Scientist: The target is a ribosomal subunit interface protein from a Candidatus Parcubacteria bacterium: MKIKFEKKYLNINPEQFMQREAGYAHIHSHHTNKYSFVRRMTRDHYPRFHVYVKSNDEMIEIDLHLDQKQTSYEGNHAHNAEYEGEQVEQEVARLKGLLNEIYKRQK

The starting nanobody, numbered sequentially, is: EVQLVESGGGLVQTGGSLRLSCTASGSISSFYYMGWYRQVPGTQYELVAGITSSGRTTYEDSVKGRFTISRDNAKNTLYLQMNSLKPEDTGMYYCAGDYGDYFRFSWGQGTQVTVSS

Structure prediction before any mutation:
Amino acid sequence: MKIKFEKKYLNINPEQFMQREAGYAHIHSHHTNKYSFVRRMTRDHYPRFHVYVKSNDEMIEIDLHLDQKQTSYEGNHAHNAEYEGEQVEQEVARLKGLLNEIYKRQK
Amino acid sequence: EVQLVESGGGLVQTGGSLRLSCTASGSISSFYYMGWYRQVPGTQYELVAGITSSGRTTYEDSVKGRFTISRDNAKNTLYLQMNSLKPEDTGMYYCAGDYGDYFRFSWGQGTQVTVSS
Repeated sequence: MKIKFEKKYLNINPEQFMQREAGYAHIHSHHTNKYSFVRRMTRDHYPRFHVYVKSNDEMIEIDLHLDQKQTSYEGNHAHNAEYEGEQVEQEVARLKGLLNEIYKRQK
Repeated sequence: EVQLVESGGGLVQTGGSLRLSCTASGSISSFYYMGWYRQVPGTQYELVAGITSSGRTTYEDSVKGRFTISRDNAKNTLYLQMNSLKPEDTGMYYCAGDYGDYFRFSWGQGTQVTVSS
């Protein structure tokens, strides 16, 4: 599930937001050489929320899914990922709430 | 910028009903998705119900069968009909949405719902 917003309305550092505000851990896949963010739902490594962020000069995108279990390689995480459902929708609502709180502080 | 204003909250007894309204300053038909969210202060935001521009609805499990989300494009208003209210439904209720495919900071000021036992 994706949260897209324009920087003209809210210009934040998405990595700092994910770590400092949203409580995500920054991880790096040595296989794909990509950075992402995870937040565990339990003391176990899975299930977990997994986030990729994108940005350009105009917009920020936060792309969230739920990892049910570890794949044999991280490039195939979509085979075991959940992109919709109540858990993902609730986490998106939490993230939107945090973004709105930052927006209010900047006004 | 589109603004959203919530109303219709109040104090009710367990088993009671409330109808929340969210009126937009612009056309709600431009919202790809709208939802009702709630928060008890000091806790995280929770999605209560959502509705897409095509009319597809989503509900939190604890409110299914008790709450109904609807929209009236002619009145630029999103509604939440809340029946069979329980003390755990207490919180500040907000409406918000995605204008086109972009999340807009049109998150309303909220309306308080308090359900007494």

Colleague: All structures and binding effects here are computational predictions, with no experimental measurements behind them.

Scientist: What happens with alanine 96 to valine, in the binder's CDR3? The alanine has no lasting contact with the target.

Colleague: Computed binding goes down sharply, and the variant has no reliable placement on the target. The contacts don't explain why.

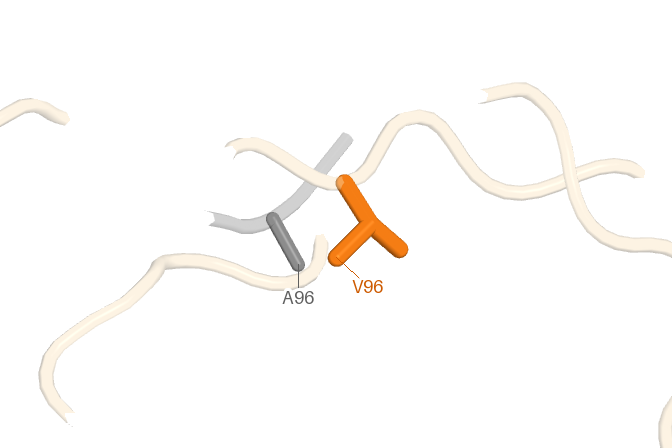
Alanine 96 to valine, with the old side chain gray and the new one orange; target residues, otherwise blue, are too distant to appear. Dashes in these pictures mark polar contacts in a single prediction; the text goes by what most predictions agree on, which may be fewer bonds.

Scientist: And threonine 58 to alanine, in CDR2? The threonine only grazes target Glu89.

Colleague: That is predicted to weaken binding greatly, leaving the complex uncertain. Alanine lacks the hydroxyl and a methyl group, which may matter beside the glutamate or for the binder's own shape.

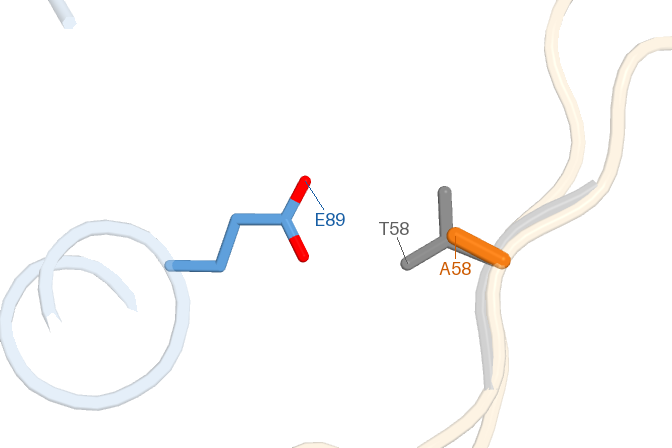
Threonine 58 to alanine, overlaid on the earlier pose, with target Glu89.

Scientist: In CDR3, Phe105 nestles among target Phe5, Tyr9, Leu10, Leu99 and Tyr103. What about phenylalanine 105 to valine?

Colleague: Computed binding falls steeply, with no dependable arrangement of the two proteins. Valine is hydrophobic too, but probably too short to fill the space among those side chains.

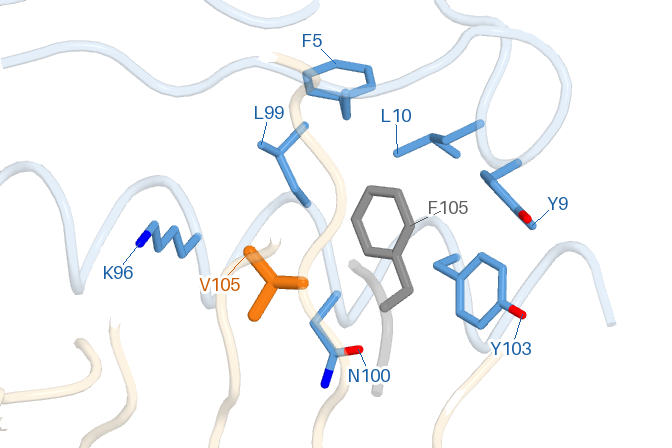
Phenylalanine 105 to valine, overlaid on the earlier pose, with target Phe5, Tyr9, Leu10, Leu99 and Tyr103.

Scientist: Nearby, Phe103 lies against target Ile3 and Lys96, and its backbone hydrogen-bonds to that of target Lys4. How does phenylalanine 103 to glutamine fare?

Colleague: It is predicted to weaken binding, and its placement is unclear. Glutamine could make the same backbone bond, so the likely loss is the ring's broad contact with the isoleucine and the lysine's carbon chain.

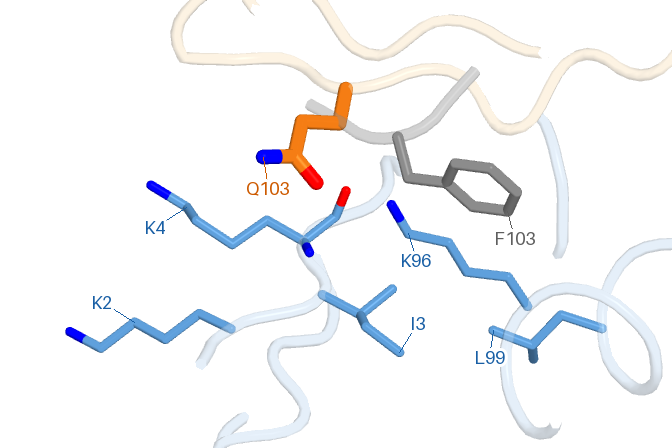
Phenylalanine 103 to glutamine, overlaid on the earlier pose, with target Ile3, Lys4 and Lys96.

Scientist: Asp98, also in CDR3, forms a salt bridge with target Lys96. What does aspartate 98 to asparagine do?

Colleague: Computed binding goes down a long way, and no convincing complex emerges. Asparagine has nearly the same shape but is neutral, which suggests the charge matters.

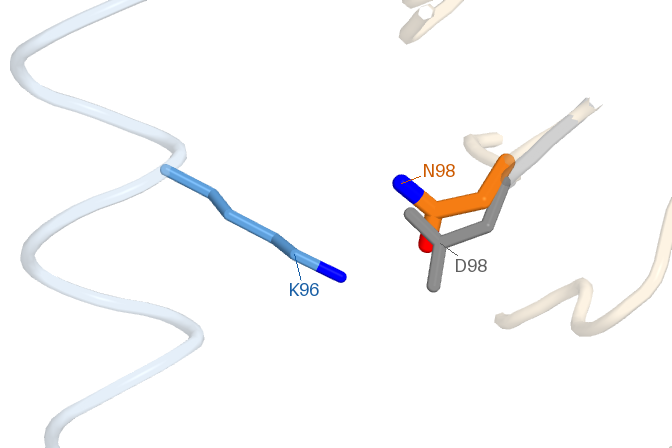
Aspartate 98 to asparagine, overlaid on the earlier pose, with target Lys96.

Scientist: What about tyrosine 102 to aspartate? This CDR3 tyrosine rests along target Lys4, Phe5 and Glu6.

Colleague: The prediction is much weaker binding, without a trustworthy position for the binder. Aspartate offers little nonpolar surface, and its charge may be unwelcome near target Glu6. The starting sequence remains the working design.

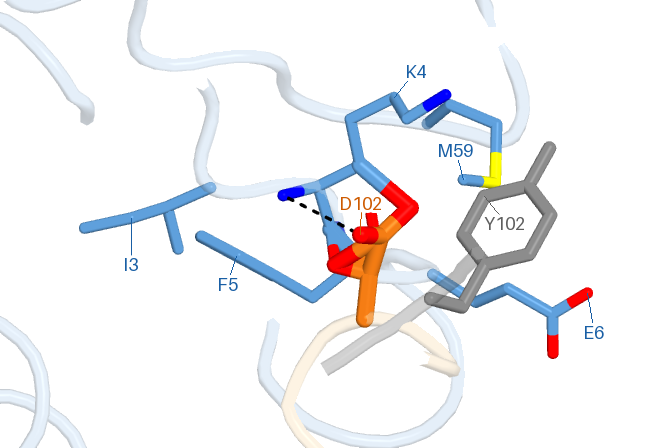
Tyrosine 102 to aspartate, with target Lys4, Phe5 and Glu6.

Scientist: Suppose we take phenylalanine 103 to tyrosine, changing the ring that meets target Ile3 and Lys96.

Colleague: Computed binding goes up, and this becomes the working design. Tyrosine keeps both contacts and the backbone bond to target Lys4. Elsewhere, binder Arg56 gains a salt bridge with target Glu89. Keeping the ring while adding a hydroxyl may seat the binder a little differently, though the local contacts don't explain the gain.

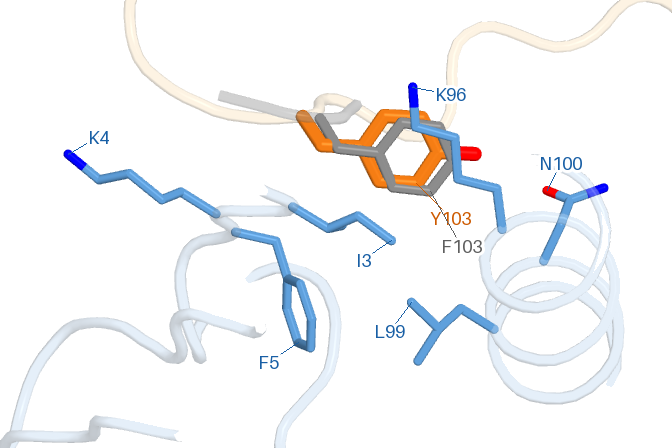
Phenylalanine 103 to tyrosine, with target Ile3, Lys4 and Lys96.

Scientist: And phenylalanine 105 to tryptophan, in the cluster of target Phe5, Tyr9, Leu10, Leu99 and Tyr103?

Colleague: This mutation is predicted to weaken binding. Tryptophan still touches target Phe5, Leu10 and Leu99, but trades packing with target Tyr9 for a hydrogen bond involving the backbone, and loses target Tyr103. Binder Tyr33 gains a hydrogen bond to target Glu89, which doesn't compensate. Taken with the valine result, the space seems sized for phenylalanine.

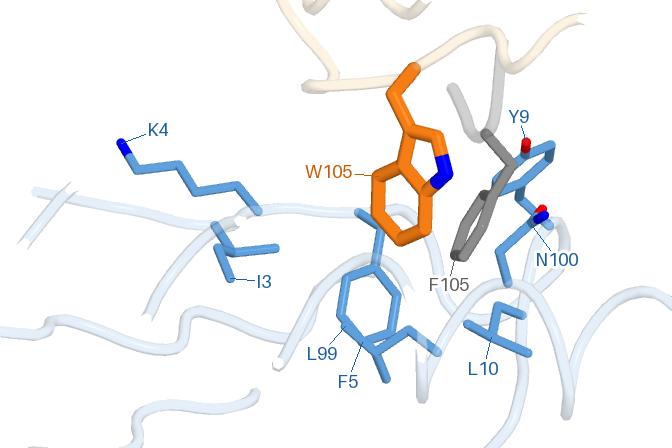
Tryptophan replacing phenylalanine 105, with target Phe5, Tyr9, Leu10 and Leu99.

Scientist: In CDR1, Tyr32 makes no consistent contact with the target. What comes of tyrosine 32 to tryptophan?

Colleague: A large drop in computed binding, with the complex left unresolved. The larger ring might disturb the binder's loops, but the contacts offer no explanation.

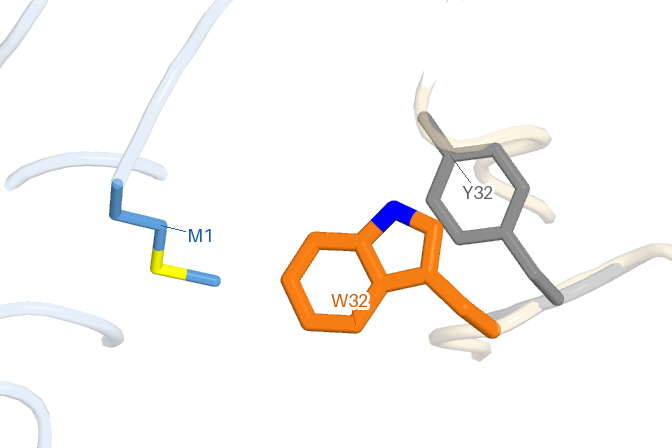
Tyrosine 32 to tryptophan, with target Met1.

Scientist: Arg56, in CDR2, now pairs with target Glu89. What about arginine 56 to isoleucine?

Colleague: Binding is predicted to weaken severely, and the binder has no clear placement. Isoleucine lacks both the reach and the positive charge that presumably suit this acidic patch.

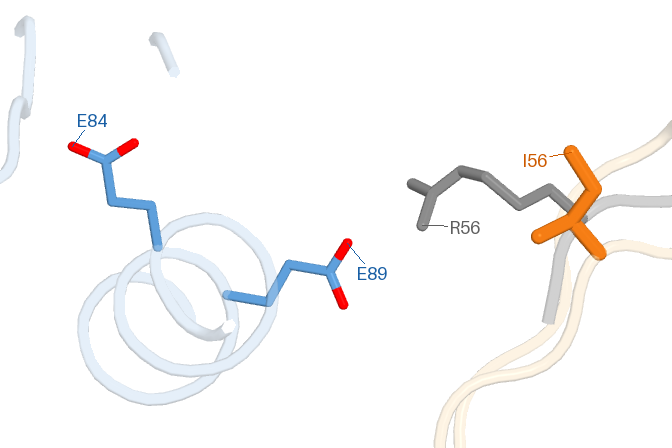
Arginine 56 to isoleucine, with target Glu84 and Glu89.

Scientist: How about tyrosine 103 to isoleucine? The tyrosine touches target Ile3 and Lys96, with its backbone bonded to target Lys4.

Colleague: Computed binding goes far down, and the geometry becomes doubtful. Being hydrophobic is apparently not enough here, since a short, branched side chain may not cover what a flat ring does.

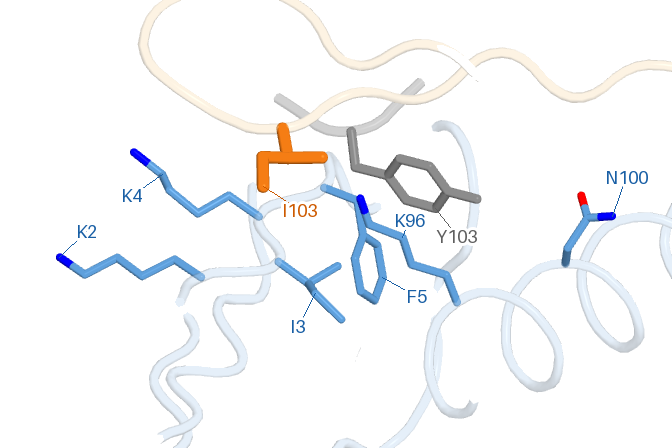
Tyrosine 103 to isoleucine, overlaid on the earlier pose, with target Ile3, Lys4 and Lys96.

Scientist: And tyrosine 103 to glutamate, replacing that same ring beside target Ile3 and Lys96?

Colleague: That is also predicted to weaken binding greatly, with no credible complex. Glutamate could in principle pair with the lysine, but the substitutions here all point to a need for an aromatic ring.

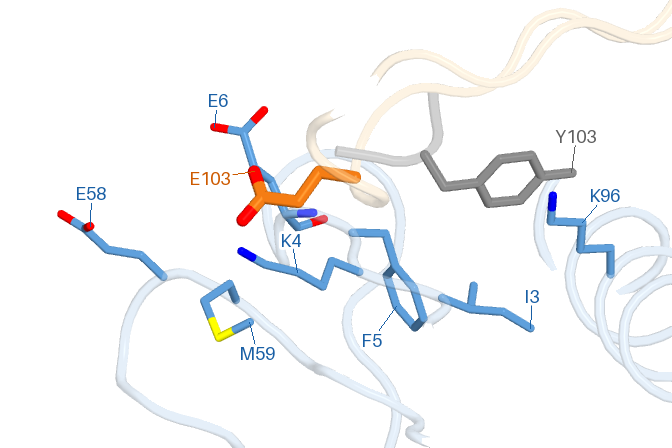
Tyrosine 103 to glutamate, overlaid on the earlier pose, with target Ile3, Lys4 and Lys96.

Scientist: What does aspartate 98 to glycine do, given the aspartate's salt bridge with target Lys96?

Colleague: Computed binding drops heavily, and the placement is unreliable. Like asparagine, glycine removes the charge, the likeliest common cause. It may also loosen the loop.

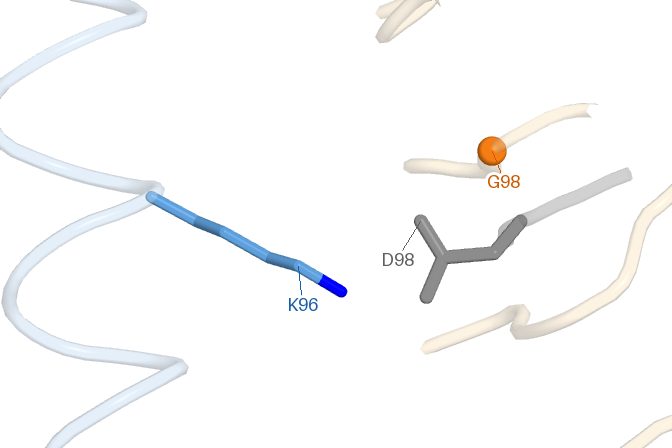
Aspartate 98 to glycine, with target Lys96.

Scientist: What about alanine 96 to valine in the working design with Tyr103? The alanine still has no regular target contact.

Colleague: This time computed binding goes up, and the valine is carried forward. It makes no lasting target contact itself, but binder Tyr33 gains a hydrogen bond to target Glu89, binder Tyr37 meets target Lys96, and binder Phe105 reaches target Asn100. The added bulk may shift neighboring binder residues. Only the hydroxyl at binder position 103 separates this from the earlier valine variant, so the predicted effect depends on its background.

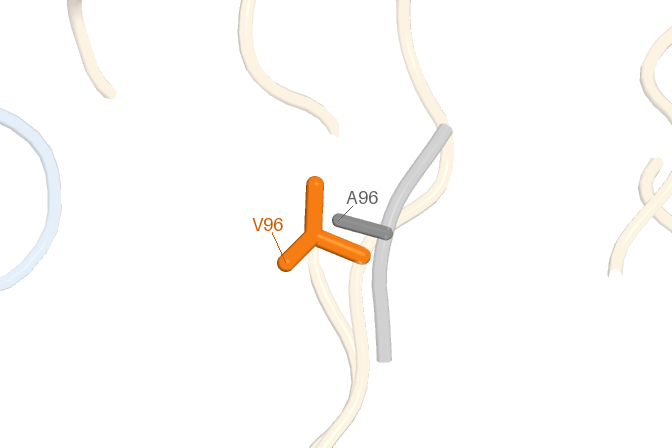
Alanine 96 to valine, with no target residue near enough to draw.

Scientist: In this working design, Arg56 has no persistent target contact. How does arginine 56 to isoleucine fare here?

Colleague: Again it is predicted to weaken binding sharply, leaving the complex ill-defined. No steady salt bridge is lost this time, so the contacts don't account for it. The charge may still help near the target's glutamates, or isoleucine may suit the loop poorly.

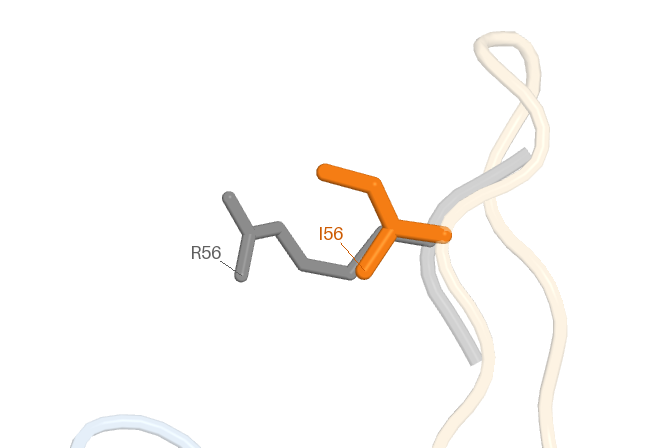
Arginine 56 to isoleucine, overlaid on the earlier pose, with no target residue near enough to draw.

Scientist: And tyrosine 102 to isoleucine? The tyrosine now leans only on target Lys4.

Colleague: That is predicted to strengthen binding, and it joins the working design. Isoleucine keeps the contact, and binder Asp101 now also lies against that lysine. Unlike aspartate, isoleucine offers a nonpolar surface for the lysine's carbon chain. Its branched shape also favors an extended backbone, which may help beside the target's strand.

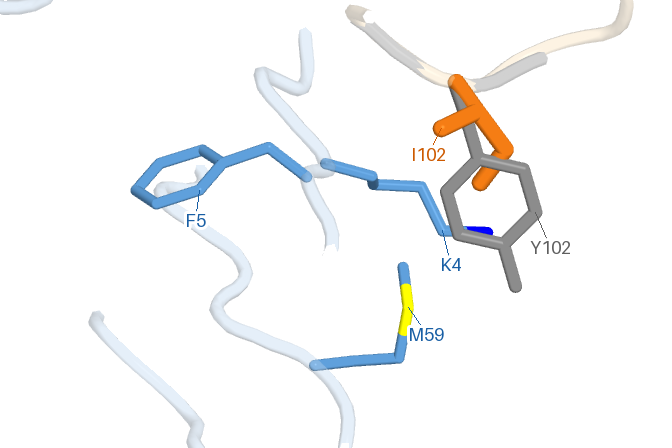
Tyrosine 102 to isoleucine, with target Lys4, Phe5 and Met59.

Scientist: Which design is best overall?

Colleague: The one combining alanine 96 to valine, tyrosine 102 to isoleucine and phenylalanine 103 to tyrosine. Its computed binding is far above the start's, and its interface is predicted with confidence. Its sequence is: EVQLVESGGGLVQTGGSLRLSCTASGSISSFYYMGWYRQVPGTQYELVAGITSSGRTTYEDSVKGRFTISRDNAKNTLYLQMNSLKPEDTGMYYCVGDYGDIYRFSWGQGTQVTVSS

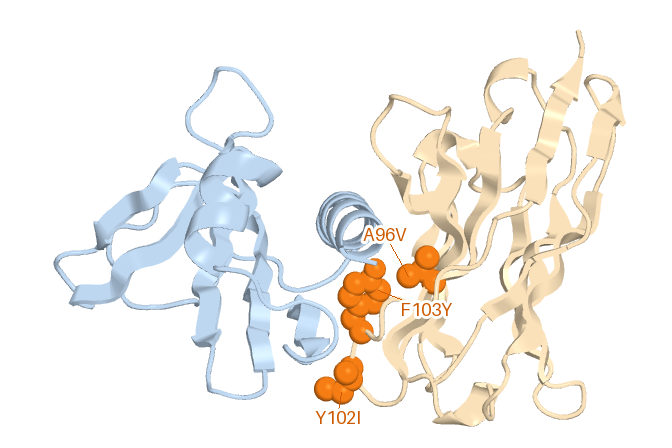
The final complex, with the target pale blue, the binder pale orange and the side chains that differ from the start as orange spheres.

Scientist: So what does this target want from a binder?

Colleague: The predictions favor a CDR3 that pairs with the target's strand at Lys4 and reaches across to its helix. On the binder, that means phenylalanine at 105 for the hydrophobic cluster and an aromatic ring at 103, preferably tyrosine, which in the final complex also hydrogen-bonds to the backbone of target Lys96. Position 102 suits a nonpolar residue such as isoleucine, while Asp98 and Asp101 balance target Lys96 and Lys4. Binder Val96 helps indirectly when Tyr103 is present.

In the final model, binder Arg56 forms salt bridges with target Glu84 and Glu89, and binder Tyr33 and Thr58 hydrogen-bond to the latter. Binder Tyr37, Tyr45, Leu47 and Trp107 line the target's helix, though no variant tests them.

The predictions argue against shrinking or enlarging the binder's side chain at 105, losing the ring at 103, removing the charge at 98 or 56, and putting aspartate at 102. They also disfavor alanine at 58 and tryptophan at 32, so a residue with little target contact is not necessarily free to change.